The target is a DUF4176 domain-containing protein from Bacillales, and the sequence shown may be one domain of it. A nanobody is modelled against a site where strands bearing aromatic and aliphatic side chains meet largely polar loops.

Target sequence: MNEQFQSRSIDKGNDLLPIGTVLKIDGVEPFIMIYGRKQNQVDGDGKMWDYVGCPYPQGHLSTNTNLFFQHEDIAEVVFKGFETEGELAFRKELDRLLATKDV

Starting nanobody: DVQLVESGGGLVQAGGSLRLSCAASGFTFSDYWMYWGRQAPGKGREWVSGIMHKGILKAYASSVKGRFTISRDNAKNTLYLQMNNLKPEDTALYYCARSIVNFPRAGDLHYWGQGTQVTVSS

This is the structural model for those sequences.
């Protein structure tokens, strides 16, 4: 029986989401796909962003079609990206390096 | 130098429509995300809408979604806001803004015009 499905079956949780995740940000048209994590915007304000995304399904069309956002900006995960042992290991490595990185 | 000049405001009855324009100069308009904000009397600034530099991505505050439509014409360096079904609570000074950050919602806008007044009577 598939009884674990609920209205919020794809919870974003507290961990970084995998590359390829498709999500919604409140008030934003269209869906957004994650293609980068823990990045600064070149020529931006120097802020570290949890995610770099692009419009879905349009994808990355040019340097200026990227969009930067934080985990708390995510309203809904529509499709969670593919998780392999490599992805899970890399996610942990990102958390470790950023948590111990000196300023 | 960067200039943003808003126009199209005025006095309108509730339920009416207005179309705001923002003429941009002094920068490569097509390279930037653009925003509309507003400030009602005695209130802080409120983000209204944002649009990606190519227009693919548009974002709206929940208070205006379904009634307002943001658009841009990169060939004319002009940003637009079509406002339909206006309500008295839409009364505000409306301004367009540019940001260096590619984020659809703006808490702090870095460059903005002087604004155009919209007054909605009941």
């Amino acid at each position: 029986m598939n009884e674990q499905f609920q209205s919020r079956s794809i919870d974003k949780g507290n961990d970084l989401l995998p590359i390829g995740t498709v999500l919604k940000i409140d008030g934003v048209e269209p869906f957004i796909m994650i293609y980068g994590r823990k990045q600064n915007q070149v020529d931006g304000d120097g802020k570290m962003w949890d995610y770099v995304g692009c419009p879905y399904p349009q994808g990355h069309l040019s340097t200026n079609t990227n969009l930067f956002f934080q985990h708390e900006d995510i309203a809904e995960v529509v499709f969670k990206g593919f998780e392999t042992e490599g992805e899970l290991a890399f996610r942990k490595e990102l958390d470790r390096l950023l948590a111990t990185k000196d300023v | 130098d960067v200039q943003l000049v808003e126009s199209g405001g005025g006095l309108v009855q509730a339920g009416g429509s207005l179309r705001l324009s923002c003429a941009a100069s002094g920068f490569t308009f097509s390279d930037y995300w653009m925003y509309w904000g507003r400030q009602a009397p005695g209130k802080g600034r409120e983000w209204v809408s944002g649009i990606m530099h190519k227009g693919i991505l548009k974002a709206y505050a929940s208070s205006v979604k379904g009634r307002f439509t943001i658009s841009r014409d990169n060939a004319k360096n002009t940003l637009y806001l079509q406002m339909n079904n206006l309500k008295p609570e839409d009364t505000a000074l409306y301004y367009c803004a540019r940001s260096i950050v590619n984020f659809p919602r703006a808490g702090d806008l870095h460059y903005w015009g002087q604004g155009t007044q919209v007054t909605v009577s009941s």

All structures and binding effects described here are computed, not measured. Residues are numbered sequentially along each chain, without an antibody numbering scheme. Each design makes one substitution in the current lead, which at first is the starting nanobody.

## Design 1: Asn102→Ser

Problem: Can a shorter polar residue stand in for Asn102 in CDR3?

Solution: Asn102→Ser has a negative predicted effect. Asparagine hydrogen-bonds to target Asn66 and rests against target Gln41, while its backbone bonds to target Gln41 and Phe68. Serine may be too short to serve this network, though the variant yields no reliable structure to check.

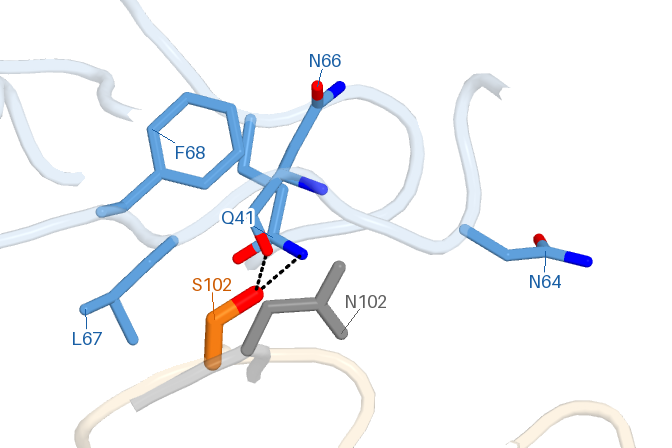
Asn102→Ser, with the old side chain gray, the new one orange, and target residues including Gln41, Asn66 and Phe68 blue. In every panel, a dashed line is a polar contact in that particular model; the text counts only contacts that most of the models share.

## Design 2: Val101→Ala

Problem: What happens when the neighbouring CDR3 valine is trimmed?

Solution: With Val101→Ala, predicted affinity is lower. Valine lies against target Asp45 and Trp49. The variant's placement is uncertain, but a lone methyl group probably covers less of that tryptophan.

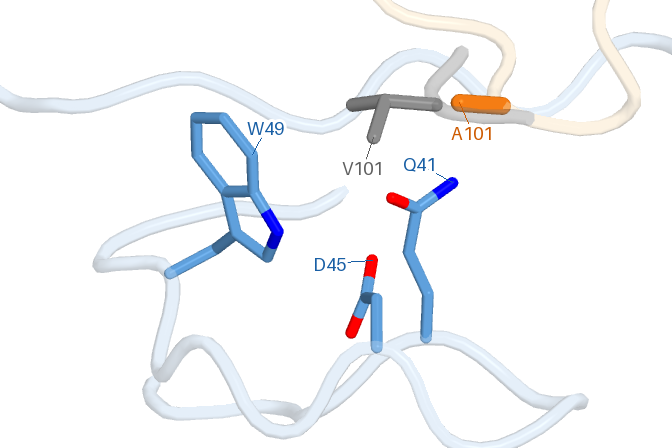
Val101→Ala beside target Gln41, Asp45 and Trp49.

## Design 3: Ile100→Leu

Problem: Does side-chain branching matter at CDR3 position 100?

Solution: Ile100→Leu leaves predicted affinity about the same, and the current lead keeps isoleucine. Contact with target Gly44 disappears, while the backbone hydrogen bond to target Gln41 stays. The main chain may matter more here than the side chain's exact shape.

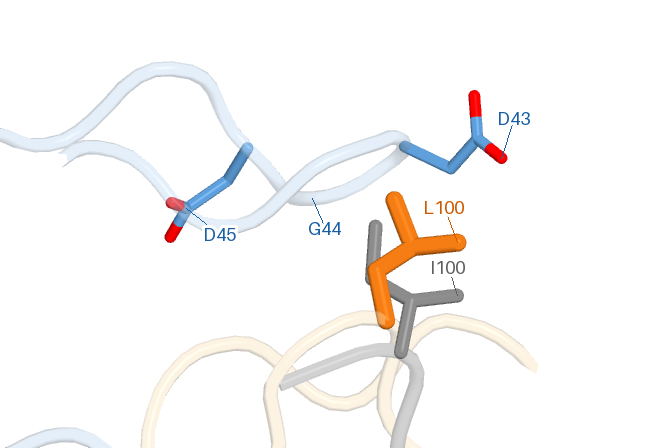
Ile100→Leu near target Asp43, Gly44 and Asp45.

## Design 4: Pro104→Met

Problem: How does flexible methionine compare with proline in CDR3?

Solution: The predicted effect of Pro104→Met is negative. Proline sits against hydrophobic target Val28 and Leu67, and its ring restricts the backbone. Losing that compact fit or rigidity could be the cost, although the new complex cannot be modelled with confidence.

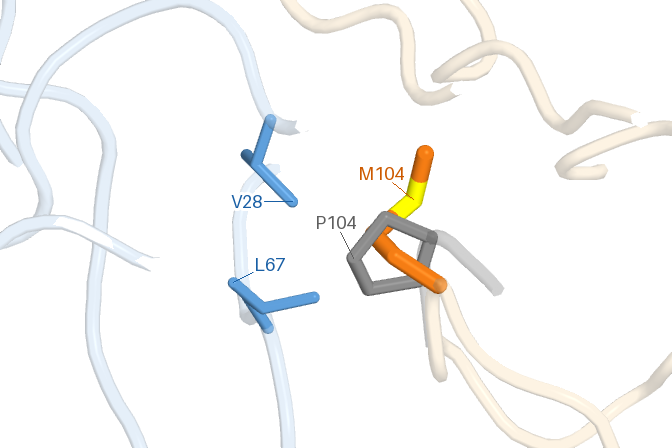
Pro104→Met with target Val28 and Leu67.

## Design 5: Ala59→Arg

Problem: What does a long, charged side chain do at CDR2 position 59?

Solution: Ala59→Arg gives lower predicted affinity. Alanine makes a small nonpolar contact with target Val28. No dependable arrangement emerges for arginine, whose bulk and charge may both be hard to accommodate there.

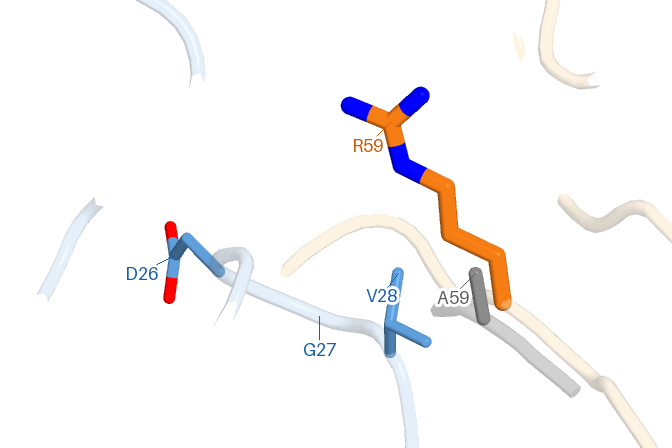
Ala59→Arg alongside target Asp26, Gly27 and Val28.

## Design 6: Asn102→Tyr

Problem: Does CDR3 position 102 suit an aromatic residue that can hydrogen-bond?

Solution: For Asn102→Tyr, the predicted effect is negative. Tyrosine's contacts are unresolved, but its hydroxyl extends much farther than the amide that bonds to target Asn66. It plausibly cannot reproduce that geometry.

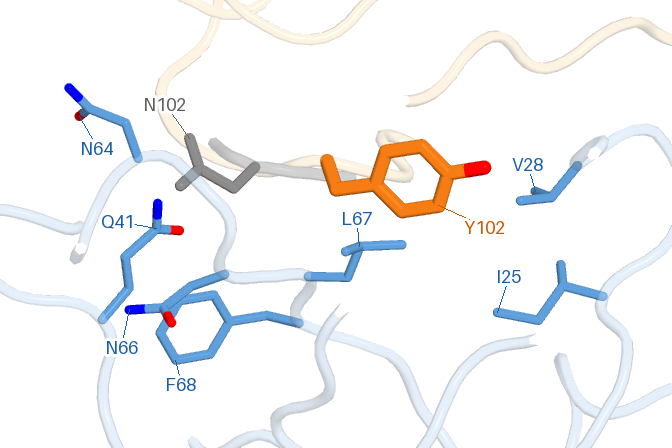
Asn102→Tyr among target Gln41, Asn64, Asn66 and Phe68.

## Design 7: Asn102→Gly

Problem: Is the backbone alone enough at binder position 102?

Solution: Predicted affinity is lower after Asn102→Gly. Glycine could in principle keep the main-chain bonds to target Gln41 and Phe68, but has no side chain to offer target Asn66. It may also loosen the loop, and without a trustworthy model these explanations cannot be separated.

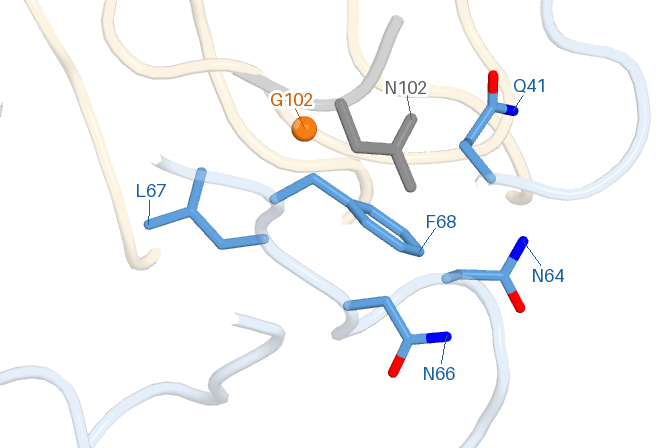
Asn102→Gly near target Gln41, Asn66 and Phe68.

## Design 8: His53→Ile

Problem: What follows when a branched hydrocarbon replaces histidine in CDR2?

Solution: His53→Ile has a strongly positive predicted effect and becomes the current lead. Isoleucine gives up histidine's hydrogen bond to the backbone of target Asn64 but still nestles against target Asn64 and Thr65. Meanwhile, binder Asn102 gains a hydrogen bond to target Asn64 and loses one to the backbone of target Asn66. A closer fit to this loop, together with the rearranged bonding, may account for the gain.

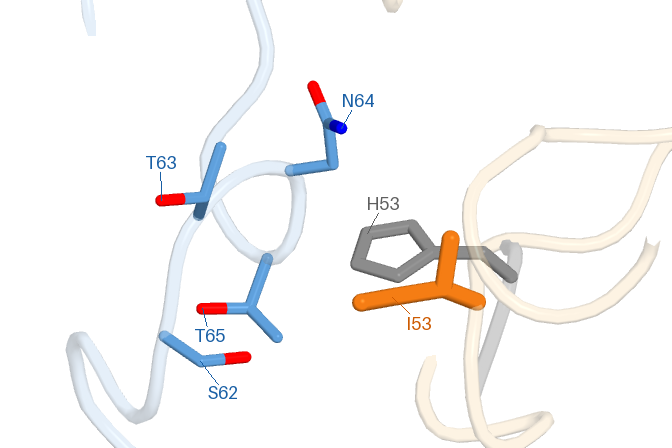
His53→Ile beside target Ser62, Thr63, Asn64 and Thr65.

## Design 9: Phe103→Asn

Problem: How does a small amide compare with an aromatic ring at CDR3 position 103?

Solution: Predicted affinity is higher with Phe103→Asn, which joins Ile53 in the current lead. Phenylalanine touches target Trp49, Phe69 and Asp73. Asparagine retains only the Trp49 contact but adds a hydrogen bond to the backbone of target Phe68. Satisfying a polar group on this strand appears to be worth more than the ring's broader coverage.

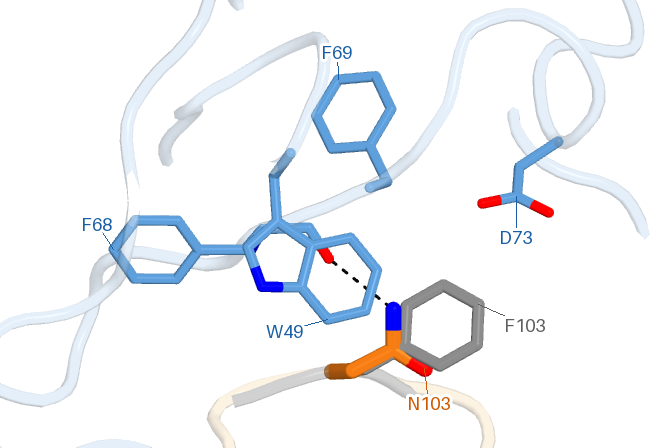
Phe103→Asn with target Trp49, Phe68, Phe69 and Asp73.

## Design 10: Val101→Ser

Problem: Does a hydroxyl suit CDR3 position 101?

Solution: Val101→Ser lowers predicted affinity. Valine's contacts with target Asp45 and Trp49 vanish, and serine merely grazes target Gln41. Together with the alanine result, this suggests a need for enough nonpolar bulk to meet the tryptophan.

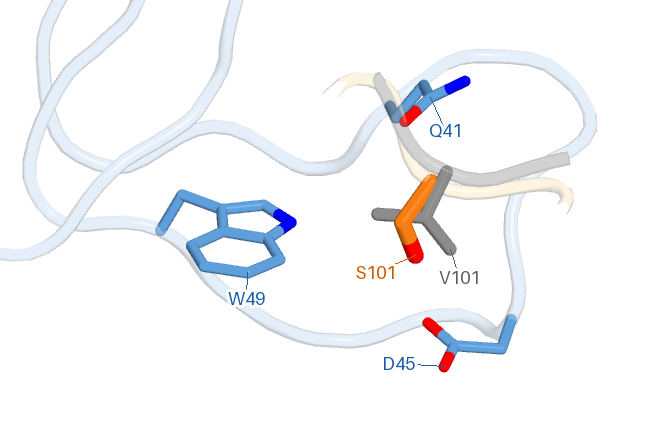
Val101→Ser near target Gln41, Asp45 and Trp49.

## Design 11: Leu57→Tyr

Problem: What happens when a CDR2 leucine becomes a larger aromatic residue?

Solution: The predicted effect of Leu57→Tyr is strongly negative. Leucine fits a hydrophobic patch formed by target Val28, Pro30 and Leu67. A rigid ring with a polar tip may overfill it, though the variant's binding geometry remains undetermined.

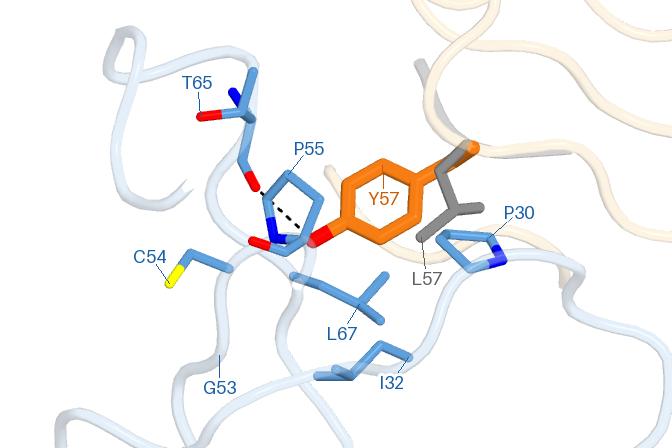
Leu57→Tyr among target Pro30, Ile32, Pro55 and Leu67.

## Design 12: Ile53→Leu

Problem: Are isoleucine and leucine interchangeable at CDR2 position 53?

Solution: With Ile53→Leu, predicted affinity is much lower. Leucine reaches target Asn64 but loses target Thr65. Binder Asn102 also switches back from bonding with target Asn64 to the backbone of target Asn66. Since these isomers are similarly hydrophobic, shape seems decisive.

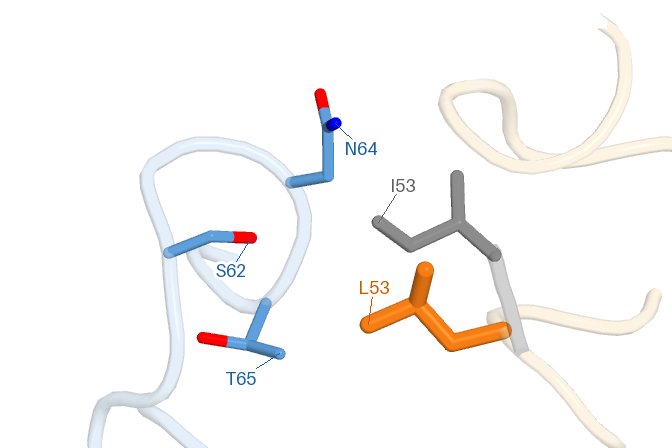
Ile53→Leu beside target Ser62, Asn64 and Thr65.

## Design 13: Asn102→Phe

Problem: Can a nonpolar ring take over at CDR3 position 102?

Solution: Asn102→Phe has a large negative predicted effect. In the current lead, asparagine hydrogen-bonds to target Asn64 and Asn66 and lies against target Gln41 and Phe68. Phenylalanine cannot supply those side-chain bonds, a likely cause even though the variant cannot be placed reliably.

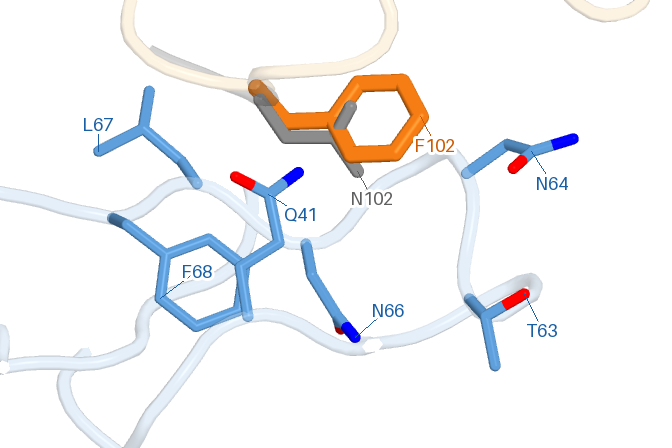
Asn102→Phe with target Gln41, Asn64, Asn66 and Phe68.

## Design 14: Met52→Gln

Problem: How does a polar residue of similar length compare with methionine in CDR2?

Solution: Predicted affinity is far lower for Met52→Gln. Packing against target Pro55 and Thr65 gives way to a hydrogen bond with the Thr65 backbone. Binder Ile56 picks up target Leu61, but binder Asp31 and Trp33 lose their hydrogen bonds to target Asn64. The new interactions apparently cannot repay these losses.

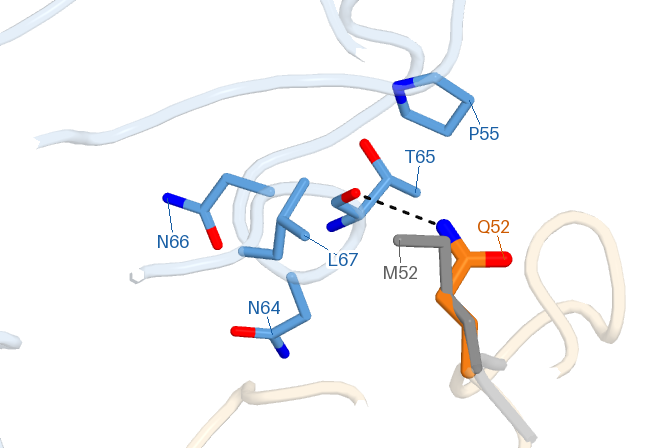
Met52→Gln near target Pro55, Asn64 and Thr65.

## Design 15: Trp33→Thr

Problem: What does shrinking the CDR1 tryptophan to threonine do?

Solution: Trp33→Thr makes predicted affinity much lower. Tryptophan leans on target Leu67 and hydrogen-bonds to the backbone of target Asn64, whereas threonine holds no lasting contact. Binder Asp31 loses its bond to target Asn64, and binder Met52 leaves target Pro55 and Thr65, suggesting that the indole supports its neighbours. Binder Arg105 gains contact with target Val28 and a salt bridge to target Asp73, which do not make up the difference.

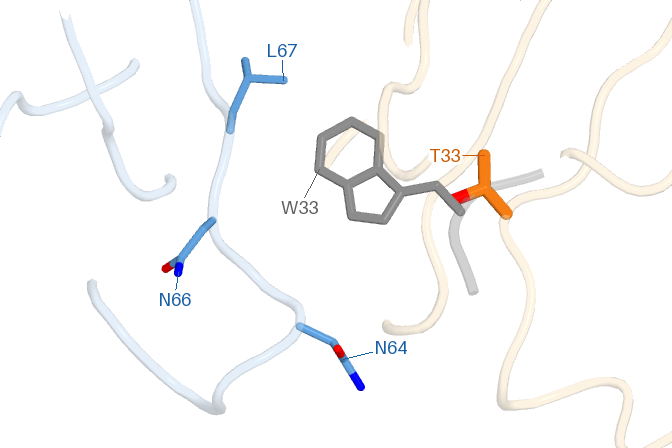
Trp33→Thr beside target Asn64, Asn66 and Leu67.

## Design 16: Ile53→Gly

Problem: What if CDR2 position 53 has no side chain?

Solution: The predicted effect of Ile53→Gly is negative. Glycine loses target Thr65 and only brushes target Asn64, whose hydrogen bonds with binder Asp31, Trp33 and Asn102 disappear. Binder Lys54 now meets target Asn64 and Thr65, and binder Leu57 reaches target Ile32. These contacts may explain why glycine costs less than leucine.

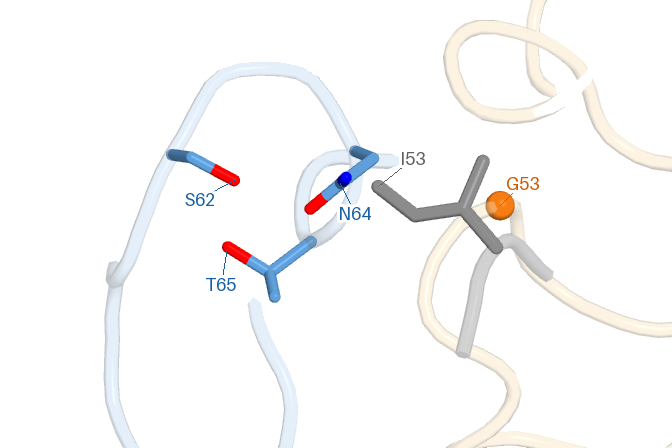
Ile53→Gly with target Ser62, Asn64 and Thr65.

## Design 17: Trp33→Arg

Problem: Can another large hydrogen-bond donor replace tryptophan in CDR1?

Solution: For Trp33→Arg, the predicted effect is strongly negative. No convincing bound structure emerges. Flexible, charged arginine probably cannot copy the way a flat indole covers target Leu67 while bonding to the backbone of target Asn64.

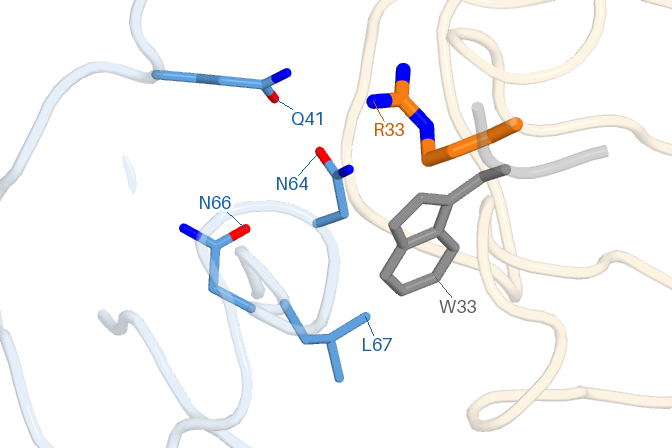
Trp33→Arg near target Gln41, Asn64, Asn66 and Leu67.

## Design 18: Lys54→Asn

Problem: What happens when a CDR2 lysine becomes shorter and neutral?

Solution: Lys54→Asn gives higher predicted affinity and is carried into the current lead. Lysine only skims target Ser62, and asparagine makes similarly faint contact with target Leu61 and Thr65. These contacts do not explain the gain.

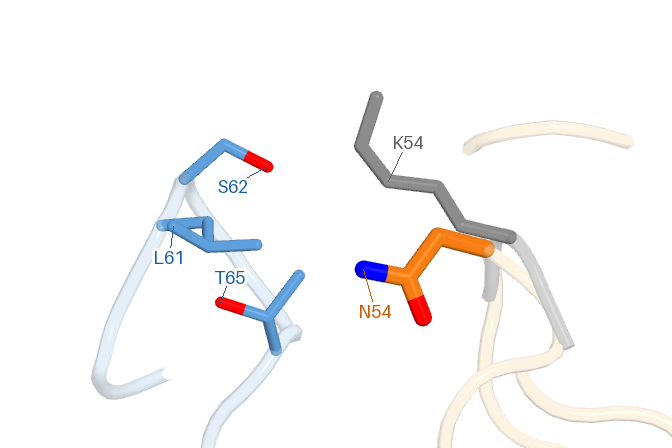
Lys54→Asn alongside target Leu61, Ser62 and Thr65.

## The final design and the target's preferences

The best design overall combines His53→Ile, Phe103→Asn and Lys54→Asn. Its predicted affinity is far higher than the starting nanobody's, and its interface is modelled with confidence.

Final nanobody: DVQLVESGGGLVQAGGSLRLSCAASGFTFSDYWMYWGRQAPGKGREWVSGIMINGILKAYASSVKGRFTISRDNAKNTLYLQMNNLKPEDTALYYCARSIVNNPRAGDLHYWGQGTQVTVSS

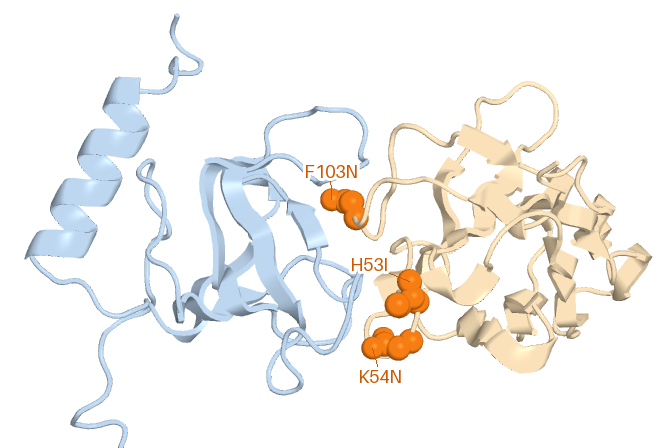
The whole final complex, with the target pale blue, the binder pale orange and the side chains that differ from the start as orange spheres.

The predictions favor a binder that surrounds target Asn64 and Thr65 with closely fitting side chains and hydrogen bonds. Isoleucine is the preferred shape among those tried at binder position 53, supported by nonpolar Met52, aromatic Trp33 and the backbone of Asp31. Binder Leu57, Ala59 and Pro104 supply compact nonpolar surfaces for the patch around target Val28 and Leu67.

In CDR3, the predictions favor asparagine at position 102 to bond with target Asn64 and Asn66, asparagine at 103 for the backbone of target Phe68, and valine at 101 against target Trp49. Binder position 100 accepts isoleucine or leucine, while CDR2 position 54 does better with asparagine than lysine.

The computed results argue against replacing binder Trp33 or Asn102, shrinking Val101, making Met52 polar, reshaping or removing the Ile53 side chain, and adding bulk at binder positions 57, 59 or 104.